Designing an antibody Fv against a Rap1a immunity protein domain

The target is a Rap1a immunity protein domain-containing protein from Alphaproteobacteria, possibly just one domain of it. The site is mostly helical, mixing aromatic and other hydrophobic side chains with acidic ones, and includes a loop bearing an arginine.

Target sequence: MAALAMTSASAASATNLNAGYVLDKMNNDQMVSYVSGVVEGLAYARFLKDRPSEDGMNCFYGWYDKLDKQGWTKMEAWFRRHEDKPVGVLLHVLIKKECGE

Starting Fv: VH: EVHLLESGGNLVQPGGSLRLSCAASGFTFRLFAMSWVRQAPGKGLEWVSGVGGLIGLTDYADAVKGRFTITRDNSKNTLYLQMNSLRAEDTAIYYCAKMLFMLLLGWFSSWGQGTLVTVSS VL: DIQMTQSPSSLSASVGDRVTITCQASQDIYNWLAWYQQKPGKAPELRIYDASYLQTGVPSRFSGSGSGTDFTFTISSLQPEDIATYYCQQYASLPLTFGPGTKVDIK

A model of the two together, with the target as the first chain:
């Protein structure tokens, strides 16, 4: 019983944020809300870095607009290939490839 | 260049209904939060309602909650405000405003020129 | 709700004068405050965001300062085209709320 308690505490903290959880445990509204929150945070951080320029922030939003219009298939495939990785890390990789740092 | 154009303001009797529209261009409409802000004659600015980008969460000032409904049609780049059970104190110029971010907590980066709603007997 | 107040309600000054307007929030809003200029018969226009940052294209004679509950908007050298009513707005919480406005005129 002690091994289960230790395993449960450790595992519960790690699995709530990974890409597998998003694909398997979230409905579409939850996934859209979570991803939108991450994108908003990244876009805001880029605005603070670049202000008064909005170009970097608008690139991040533009990337998200394209993702949403594609029906999320490309992102879901990327998440499926990297199920154990944090969602924020995986999204940042995709955005950075299009918009730079 | 951001452009916002309100329409639908009119003279209506108390208890009546009116629908305002705001045509948007010059930005990717679906990504940004939008709000209605009103100004009664000779008075200050009052936030009325807003709707978030993408997720579409809405909120309302207490004075209009239950009577007004904000919606957006992203395929037409248009924001709407359905106003029911209108009262004399709803008389104002109604502005459409673009927020800089996807979420409702922020400032209004661009404004339309407004549309006048008059509620009187 | 967060209540916003402004002082003075109106003022008159000469061209070239330094003009100062204050805004107070009923609770701590950090720096989440914007300032708008509304010329007679026109829609409001953003001038300052995050208490002290100038919007693109705003003349450098405009500035803002403050944090917490007390905020100041300054025009370093008043120009004729600055005749307007100025509003502060908080965005720390919903509902978004504005100050009552300060009317600025030329003597």
């Amino acid at each position: 019983m002690a091994a289960l308690a230790m395993t449960s505490a450790s595992a519960a903290s790690a699995t709530n944020l990974n890409a597998g959880y998003v694909l398997d445990k979230m409905n579409n509204d939850q996934m859209v809300s979570y991803v939108s929150g991450v994108v908003e945070g990244l876009a805001y951080a880029r605005f603070l870095k670049d202000r008064p320029s909005e170009d970097g922030m608008n690139c991040f939003y533009g990337w998200y607009d394209k993702l949403d219009k594609q029906g999320w298939t490309k992102m879901e495939a990327w998440f499926r290939r990297h199920e154990d990785k944090p969602v924020g890390v995986l999204l940042h990789v995709l955005i950075k490839k299009e918009c730079g740092e | 260049e951001v452009h916002l154009l309100e329409s639908g303001g009119n003279l209506v009797q108390p208890g009546g209904s009116l629908r305002l529209s705001c045509a948007a261009s010059g930005f990717t409409f679906r990504l940004f939060a939008m709000s209605w802000v009103r100004q009664a004659p000779g008075k200050g600015l009052e936030w009325v309602s807003g709707v978030g980008g993408l997720i579409g969460l809405t909120d309302y000032a207490d004075a209009v909650k239950g009577r007004f409904t904000i919606t957006r049609d992203n395929s037409k780049n248009t924001l709407y405000l359905q106003m029911n059970s209108l009262r004399a104190e709803d008389t104002a110029i109604y502005y459409c405003a673009k927020m800089l971010f996807m979420l409702l907590l922020g400032w209004f980066s661009s404004w339309g020129q407004g549309t006048l709603v008059t509620v009187s007997s | 709700d967060i209540q916003m107040t402004q002082s003075p309600s109106s003022l008159s000054a000469s061209v070239g004068d330094r003009v100062t307007i204050t805004c107070q929030a009923s609770q701590d809003i950090y720096n989440w405050l914007a300032w708008y200029q509304q010329k007679p018969g026109k829609a409001p226009e953003l001038r300052i965001y995050d208490a002290s940052y100038l919007q693109t294209g705003v003349p450098s004679r405009f500035s803002g300062s403050g944090s917490g509950t007390d905020f100041t908007f300054t025009i370093s050298s008043l120009q004729p085209e600055d005749i307007a009513t100025y509003y502060c707005q908080q965005y720390a919480s919903l509902p978004l709320t504005f100050g009552p406005g300060t009317k600025v005129d030329i003597k």

Numbering is sequential along each chain. Binder residues are marked heavy-chain or light-chain, and all others belong to the target. Every structure and binding outcome here is computed, not measured. Each variant is built on and compared with the working design, the best so far.

1. How do heavy-chain L31I and L100F with light-chain Y53L look for binding? Unremarkable: predicted binding is about unchanged. Heavy-chain I31 keeps Y61 but loses D65, and heavy-chain F100 keeps F47 and M57 but loses E54. Light-chain L53 still lies against R51 but lacks the hydroxyl to hydrogen bond with it. New contacts elsewhere, including a hydrogen bond from light-chain D50 to Y44, may offset these losses. The starting design stays.

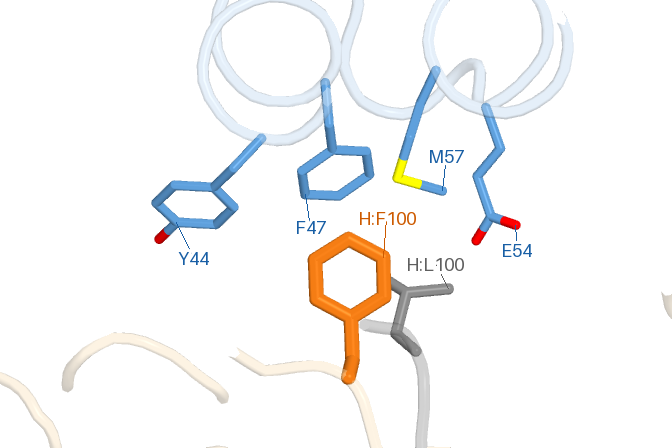
Heavy-chain L100F near Y44, F47, E54 and M57, with the old side chain gray, the new one orange and target residues blue. In every panel, a dashed line is a polar contact in that particular model; a bond that most other predictions lack is treated as absent in the text.

2. What is the verdict on heavy-chain F32Y and L100V with light-chain Y53H: tighter, looser or the same? Looser, by prediction. The original residues touch Y61, the F47/E54/M57 patch and R51, respectively. The variant cannot be placed reliably on the target, so its contacts offer no explanation. It is set aside.

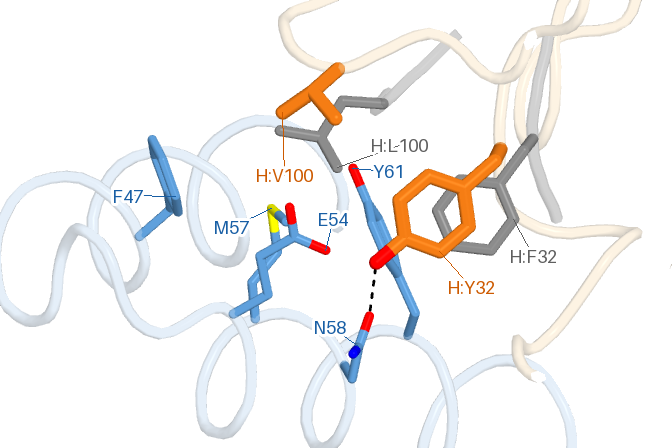
Heavy-chain L100V and F32Y near F47, E54, M57, N58 and Y61.

3. Do light-chain Y49N and D50I make the Fv bind better? No, it is predicted to bind far worse. Light-chain Y49 rests against F47, and light-chain D50 forms a salt bridge with R51. The variant has no dependable bound structure, but removing both an aromatic ring and the arginine's charge partner is a plausible cause. Neither edit is kept.

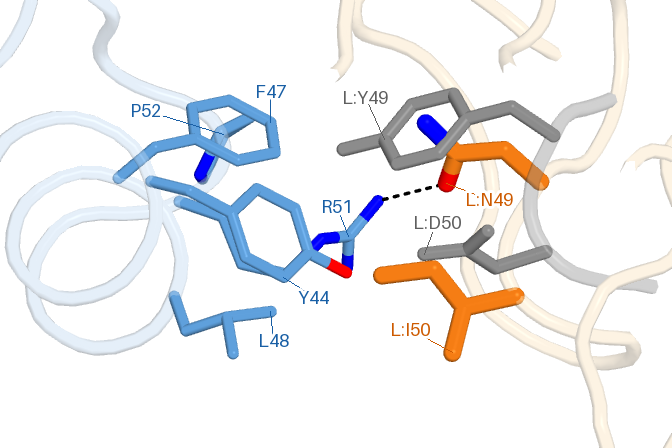
Light-chain D50I and Y49N near Y44, F47, L48, R51 and P52.

4. Would heavy-chain L31Y leave the Fv binding any differently? Yes, more strongly, as modelled. Leucine in this CDR-H1 position touches Y61 and D65, while tyrosine also reaches N58 and G62. Its broad ring probably fits over the space that a glycine leaves on the helix. Heavy-chain L103 also gains a backbone hydrogen bond to E40, though heavy-chain R30 loses its salt bridge with D68. This becomes the working design.

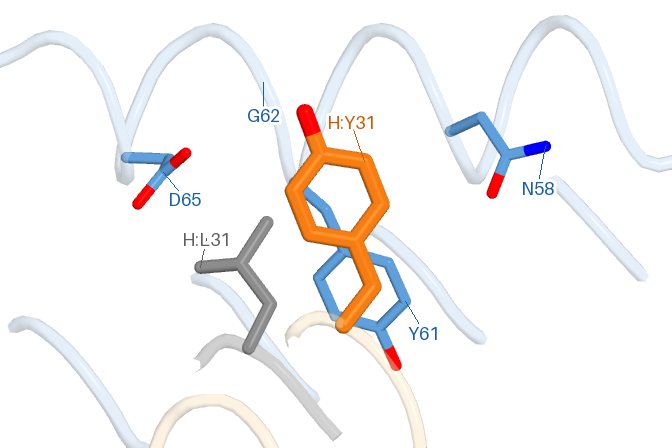
Heavy-chain L31Y beside N58, Y61, G62 and D65.

5. What do heavy-chain F32I and L100Y with light-chain Y49V do to affinity? They are predicted to lower it. Heavy-chain Y100 extends from M57 to F47 and E54, hydrogen bonding with the latter. However, heavy-chain I32 only grazes M57, which the phenylalanine lay against, and light-chain V49 loses F47 and most of its contact with R51. Losing two rings seems to outweigh gaining one, and the edits are dropped.

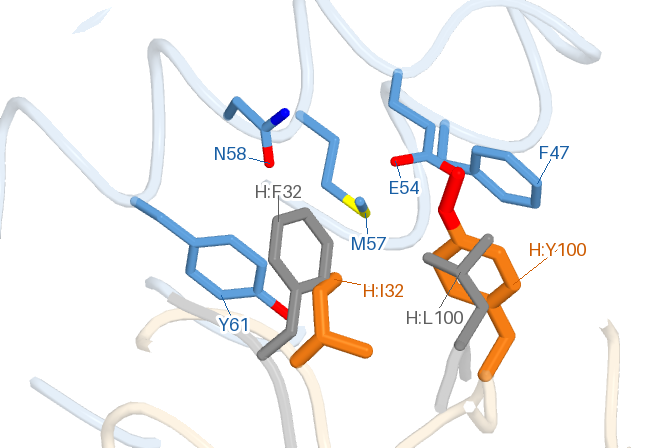
Heavy-chain L100Y and F32I near F47, E54, M57, N58 and Y61.

6. Are heavy-chain F101G and S109K with light-chain Y53H neutral for binding? No, they are predicted to be beneficial. Heavy-chain S109 has no lasting target contact, whereas lysine forms a salt bridge with E54. Light-chain H53 adds a hydrogen bond to R51, which the tyrosine only touches in the working design. Heavy-chain G101 gives up close contact with Y44 but may let CDR-H3 settle more easily. No edit can be credited alone, and all three carry forward.

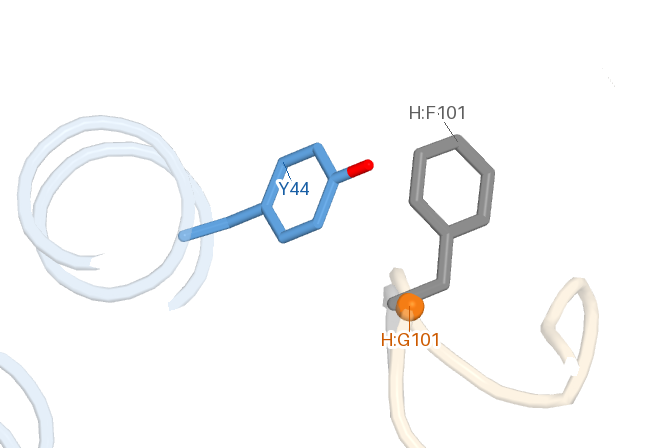
Heavy-chain F101G beside Y44.

7. How does heavy-chain L54V look for binding? Poor: predicted binding deteriorates. Both side chains touch Y61 and Y64 from CDR-H2, so the contacts do not explain the loss. The shorter valine may meet those rings less snugly. Leucine stays.

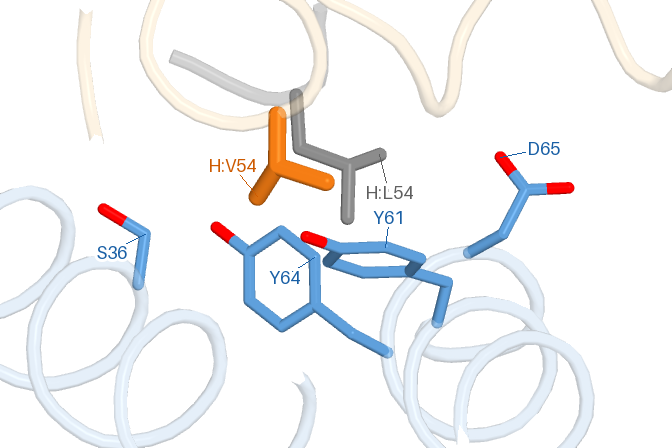
Heavy-chain L54V near S36, Y61, Y64 and D65.

8. Do heavy-chain F32Y and G101L with light-chain Y49R make binding tighter, looser or the same? Far looser, by prediction, with no trustworthy placement on the target. In the working design, heavy-chain F32 meets M57, heavy-chain G101 skims E40 and Y44, and light-chain Y49 lies against F47 and R51. Leucine could crowd the glycine's space, and arginine could repel R51, but both are guesses. The working design stands.

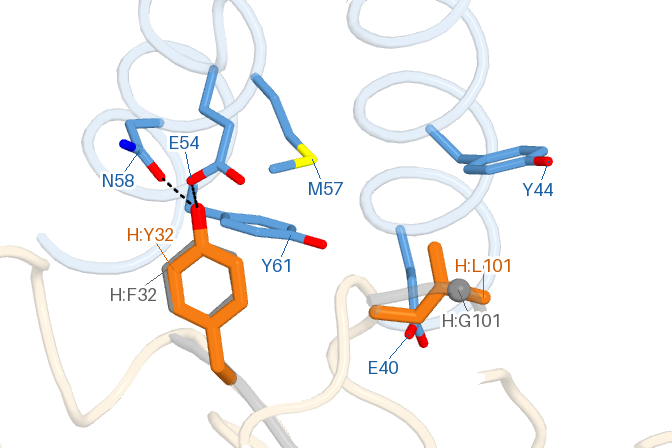
Heavy-chain F32Y and G101L near E40, Y44, E54, M57, N58 and Y61.

9. Do heavy-chain L100V and L103M with light-chain T56A improve binding? No, modelled binding is worse. Heavy-chain V100 keeps F47 but no longer reaches M57. Heavy-chain M103 loses the backbone hydrogen bond to E40 and only brushes that residue. Light-chain position 56 hardly meets P52 either way, so the CDR-H3 edits are the likelier cause. None is kept.

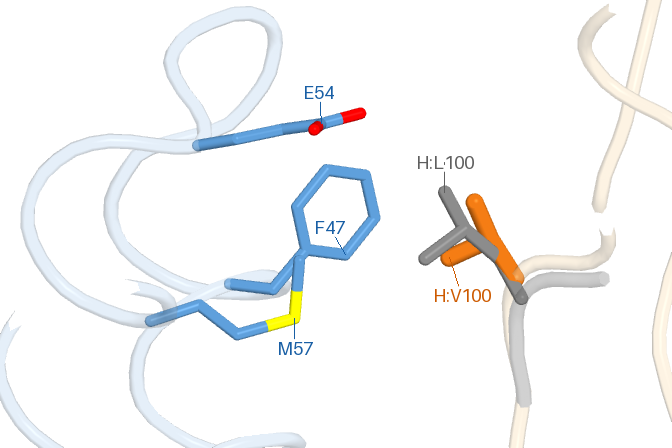
Heavy-chain L100V near F47, E54 and M57.

10. Would heavy-chain G101N and L103N change how the Fv binds? Yes, it is expected to bind far more weakly. The glycine sits lightly by E40 and Y44, while the leucine touches E40 and hydrogen bonds to it through the backbone. No convincing complex emerges for the variant, leaving the cause uncertain, though burying two polar amides could be costly. Both edits are discarded.

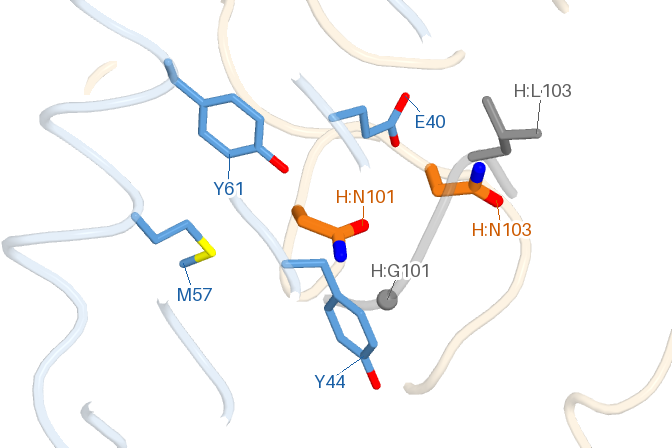
Heavy-chain G101N and L103N, laid onto the earlier design's pose, near E40, Y44, M57 and Y61.

11. What does heavy-chain Y31H do to affinity? Nothing meaningful: predicted affinity holds steady. Histidine loses N58 and G62 but keeps Y61 and D65, adding a hydrogen bond to the aspartate. That bond may make up for the smaller ring and for a lost salt bridge between heavy-chain K98 and E54. Tyrosine remains in the working design.

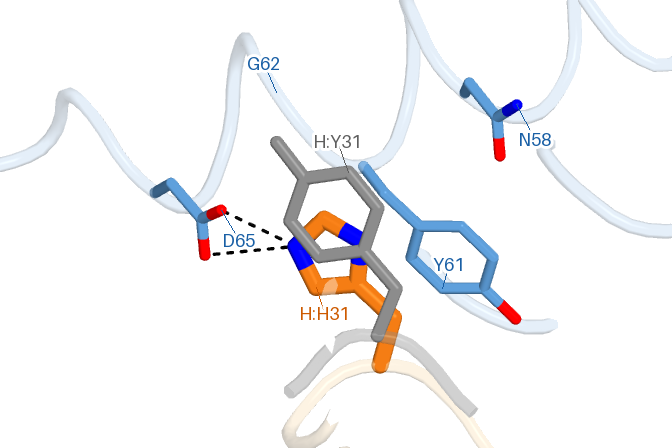
Heavy-chain Y31H beside N58, Y61, G62 and D65.

12. Is heavy-chain Y31I a neutral change? No, it is predicted to be strongly detrimental. Isoleucine keeps only Y61, giving up N58, G62 and D65 without histidine's compensating bond. Heavy-chain F32 also loses M57, heavy-chain L100 loses F47, and heavy-chain K98 loses its salt bridge with E54, suggesting that the fit shifts more widely. The edit is dropped.

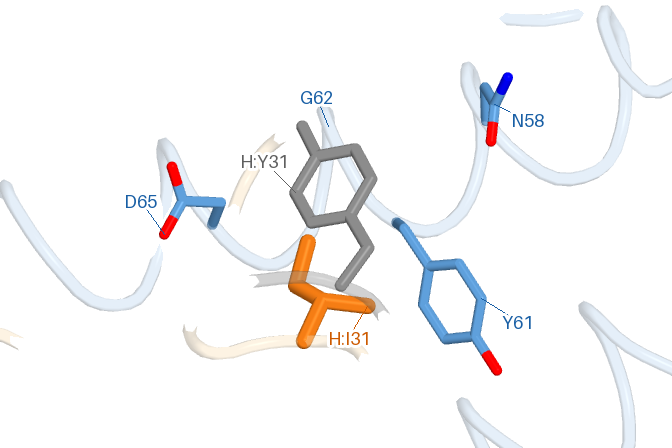
Heavy-chain Y31I beside N58, Y61, G62 and D65.

13. How do heavy-chain L103V and K109N with light-chain H53Y look for binding? Unfavorable: computed binding declines. Uncharged heavy-chain N109 cannot keep the salt bridge with E54, and heavy-chain V103 retains the backbone bond to E40 but loses the leucine's packing. Heavy-chain Y31 also slips off N58 and G62. Light-chain Y53 engages R51 just as histidine does, which points toward the heavy-chain edits. The working design is unchanged.

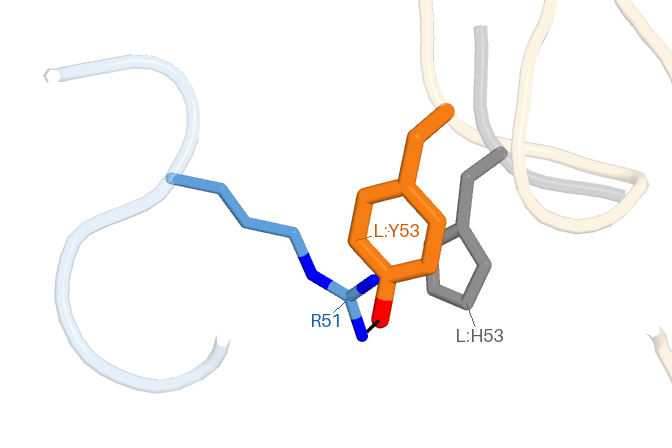
Light-chain H53Y beside R51.

14. What is the verdict on heavy-chain T28L and Y31S with light-chain H53Y? Predicted binding is tighter. Heavy-chain S31 touches only Y61, as isoleucine did, but heavy-chain L28 now lies against Y61 and D65, where threonine made no lasting contact. The leucine plausibly takes over part of the tyrosine's role, with serine leaving it room. Heavy-chain R30 regains its salt bridge with D68, and light-chain Y53 preserves the R51 contacts. All three edits carry forward.

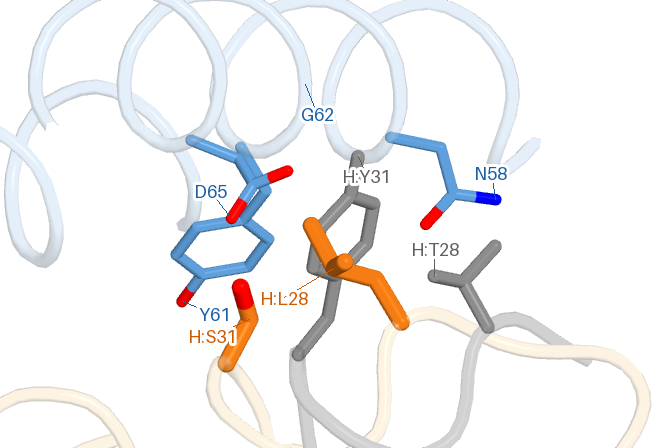
Heavy-chain Y31S and T28L near N58, Y61, G62 and D65.

15. Do heavy-chain M102Y and L103R make the Fv bind better? Yes, predicted binding goes up. Heavy-chain R103 trades a backbone hydrogen bond to E40 for a salt bridge, while heavy-chain Y102 keeps E40 and Y44 and lets go of G41. Heavy-chain L54 and I55 also gain backbone hydrogen bonds to E40. Surrounding this carboxylate with donors and a positive charge probably outweighs losses elsewhere, including the D68 salt bridge. The pair joins the working design.

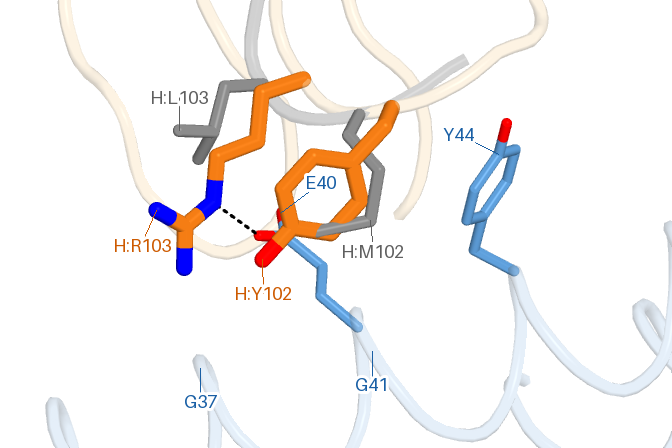
Heavy-chain M102Y and L103R near G37, E40, G41 and Y44.

16. Would heavy-chain S31L, G101F and Y102M leave the Fv binding differently? Yes, far more weakly, as modelled. Each restored starting residue finds partners: heavy-chain L31 adds D65, heavy-chain F101 meets Y44, F47 and M57, and heavy-chain M102 swaps Y44 for Y61. Yet heavy-chain L28 loses Y61, heavy-chain F32 loses M57 and heavy-chain L54 loses V39. The added bulk may displace these neighbors, so new contacts need not mean a better fit. The edits are not kept.

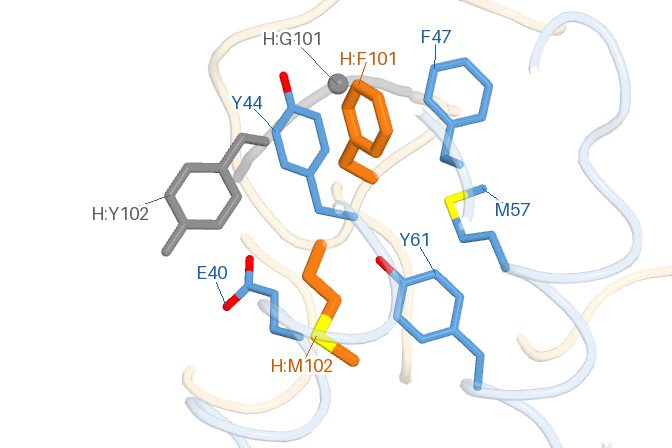
Heavy-chain Y102M and G101F, with the old binder laid onto the new pose, near E40, Y44, F47, M57 and Y61.

17. What does heavy-chain L100A do to affinity? It lowers predicted affinity sharply. Leucine lies against E54 and M57, whereas alanine makes no lasting target contact. As the only edit, it suggests that this patch needs a hydrophobic side chain with enough reach. Leucine stays.

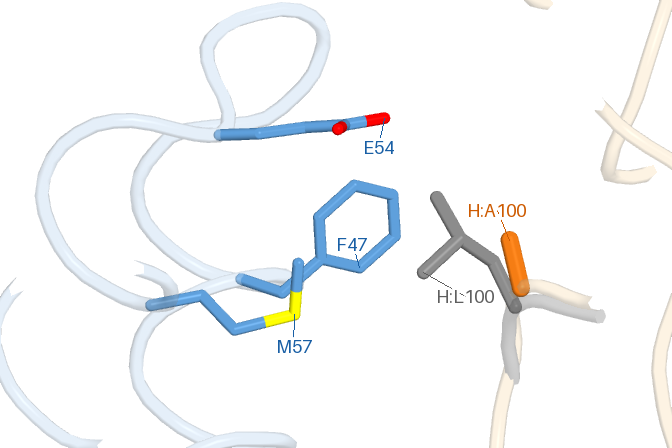
Heavy-chain L100A near F47, E54 and M57.

The best design overall is variant 15, predicted to bind far better than the start, with a confidently modelled interface. It carries heavy-chain T28L, L31S, F101G, M102Y, L103R and S109K, and its light chain matches the start.

Final Fv: VH: EVHLLESGGNLVQPGGSLRLSCAASGFLFRSFAMSWVRQAPGKGLEWVSGVGGLIGLTDYADAVKGRFTITRDNSKNTLYLQMNSLRAEDTAIYYCAKMLGYRLLGWFKSWGQGTLVTVSS VL: DIQMTQSPSSLSASVGDRVTITCQASQDIYNWLAWYQQKPGKAPELRIYDASYLQTGVPSRFSGSGSGTDFTFTISSLQPEDIATYYCQQYASLPLTFGPGTKVDIK

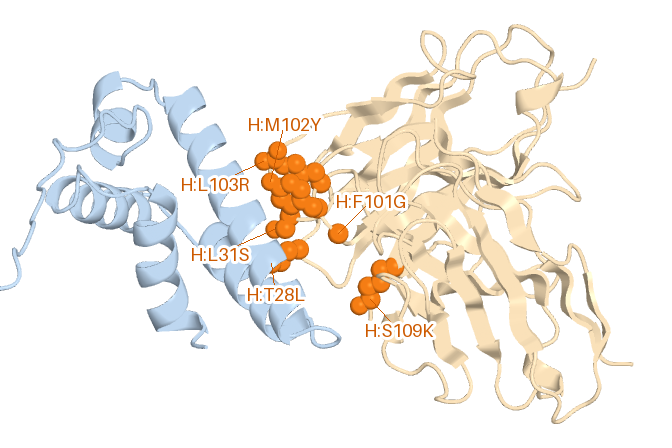
The whole final complex, with the target pale blue, the binder pale orange and side chains that differ from the start as orange spheres.

The predictions favor hydrophobic cover for the target's M57, Y61 and Y64, supplied by heavy-chain L28, F32, L54 and L100. Single edits give the clearest support to the leucines at heavy-chain 54 and 100. Heavy-chain 31 does well as tyrosine or histidine, or as serine alongside heavy-chain L28. Aromatic rings meet Y44 (heavy-chain Y102) and F47 (heavy-chain W107 and light-chain Y49).

They also favor opposite charges, though these are never tested singly: heavy-chain R103 for E40, heavy-chain K109 for E54, heavy-chain R30 for D65 and light-chain D50 for R51, with light-chain 53 adding a hydrogen bond to that arginine.

The predictions argue against shortening heavy-chain 54 or 100 and against exchanging the ring at heavy-chain 31 for isoleucine. On weaker evidence from combined edits, they also discourage replacing heavy-chain F32 or light-chain Y49, removing a charge partner, or putting a side chain back on heavy-chain G101.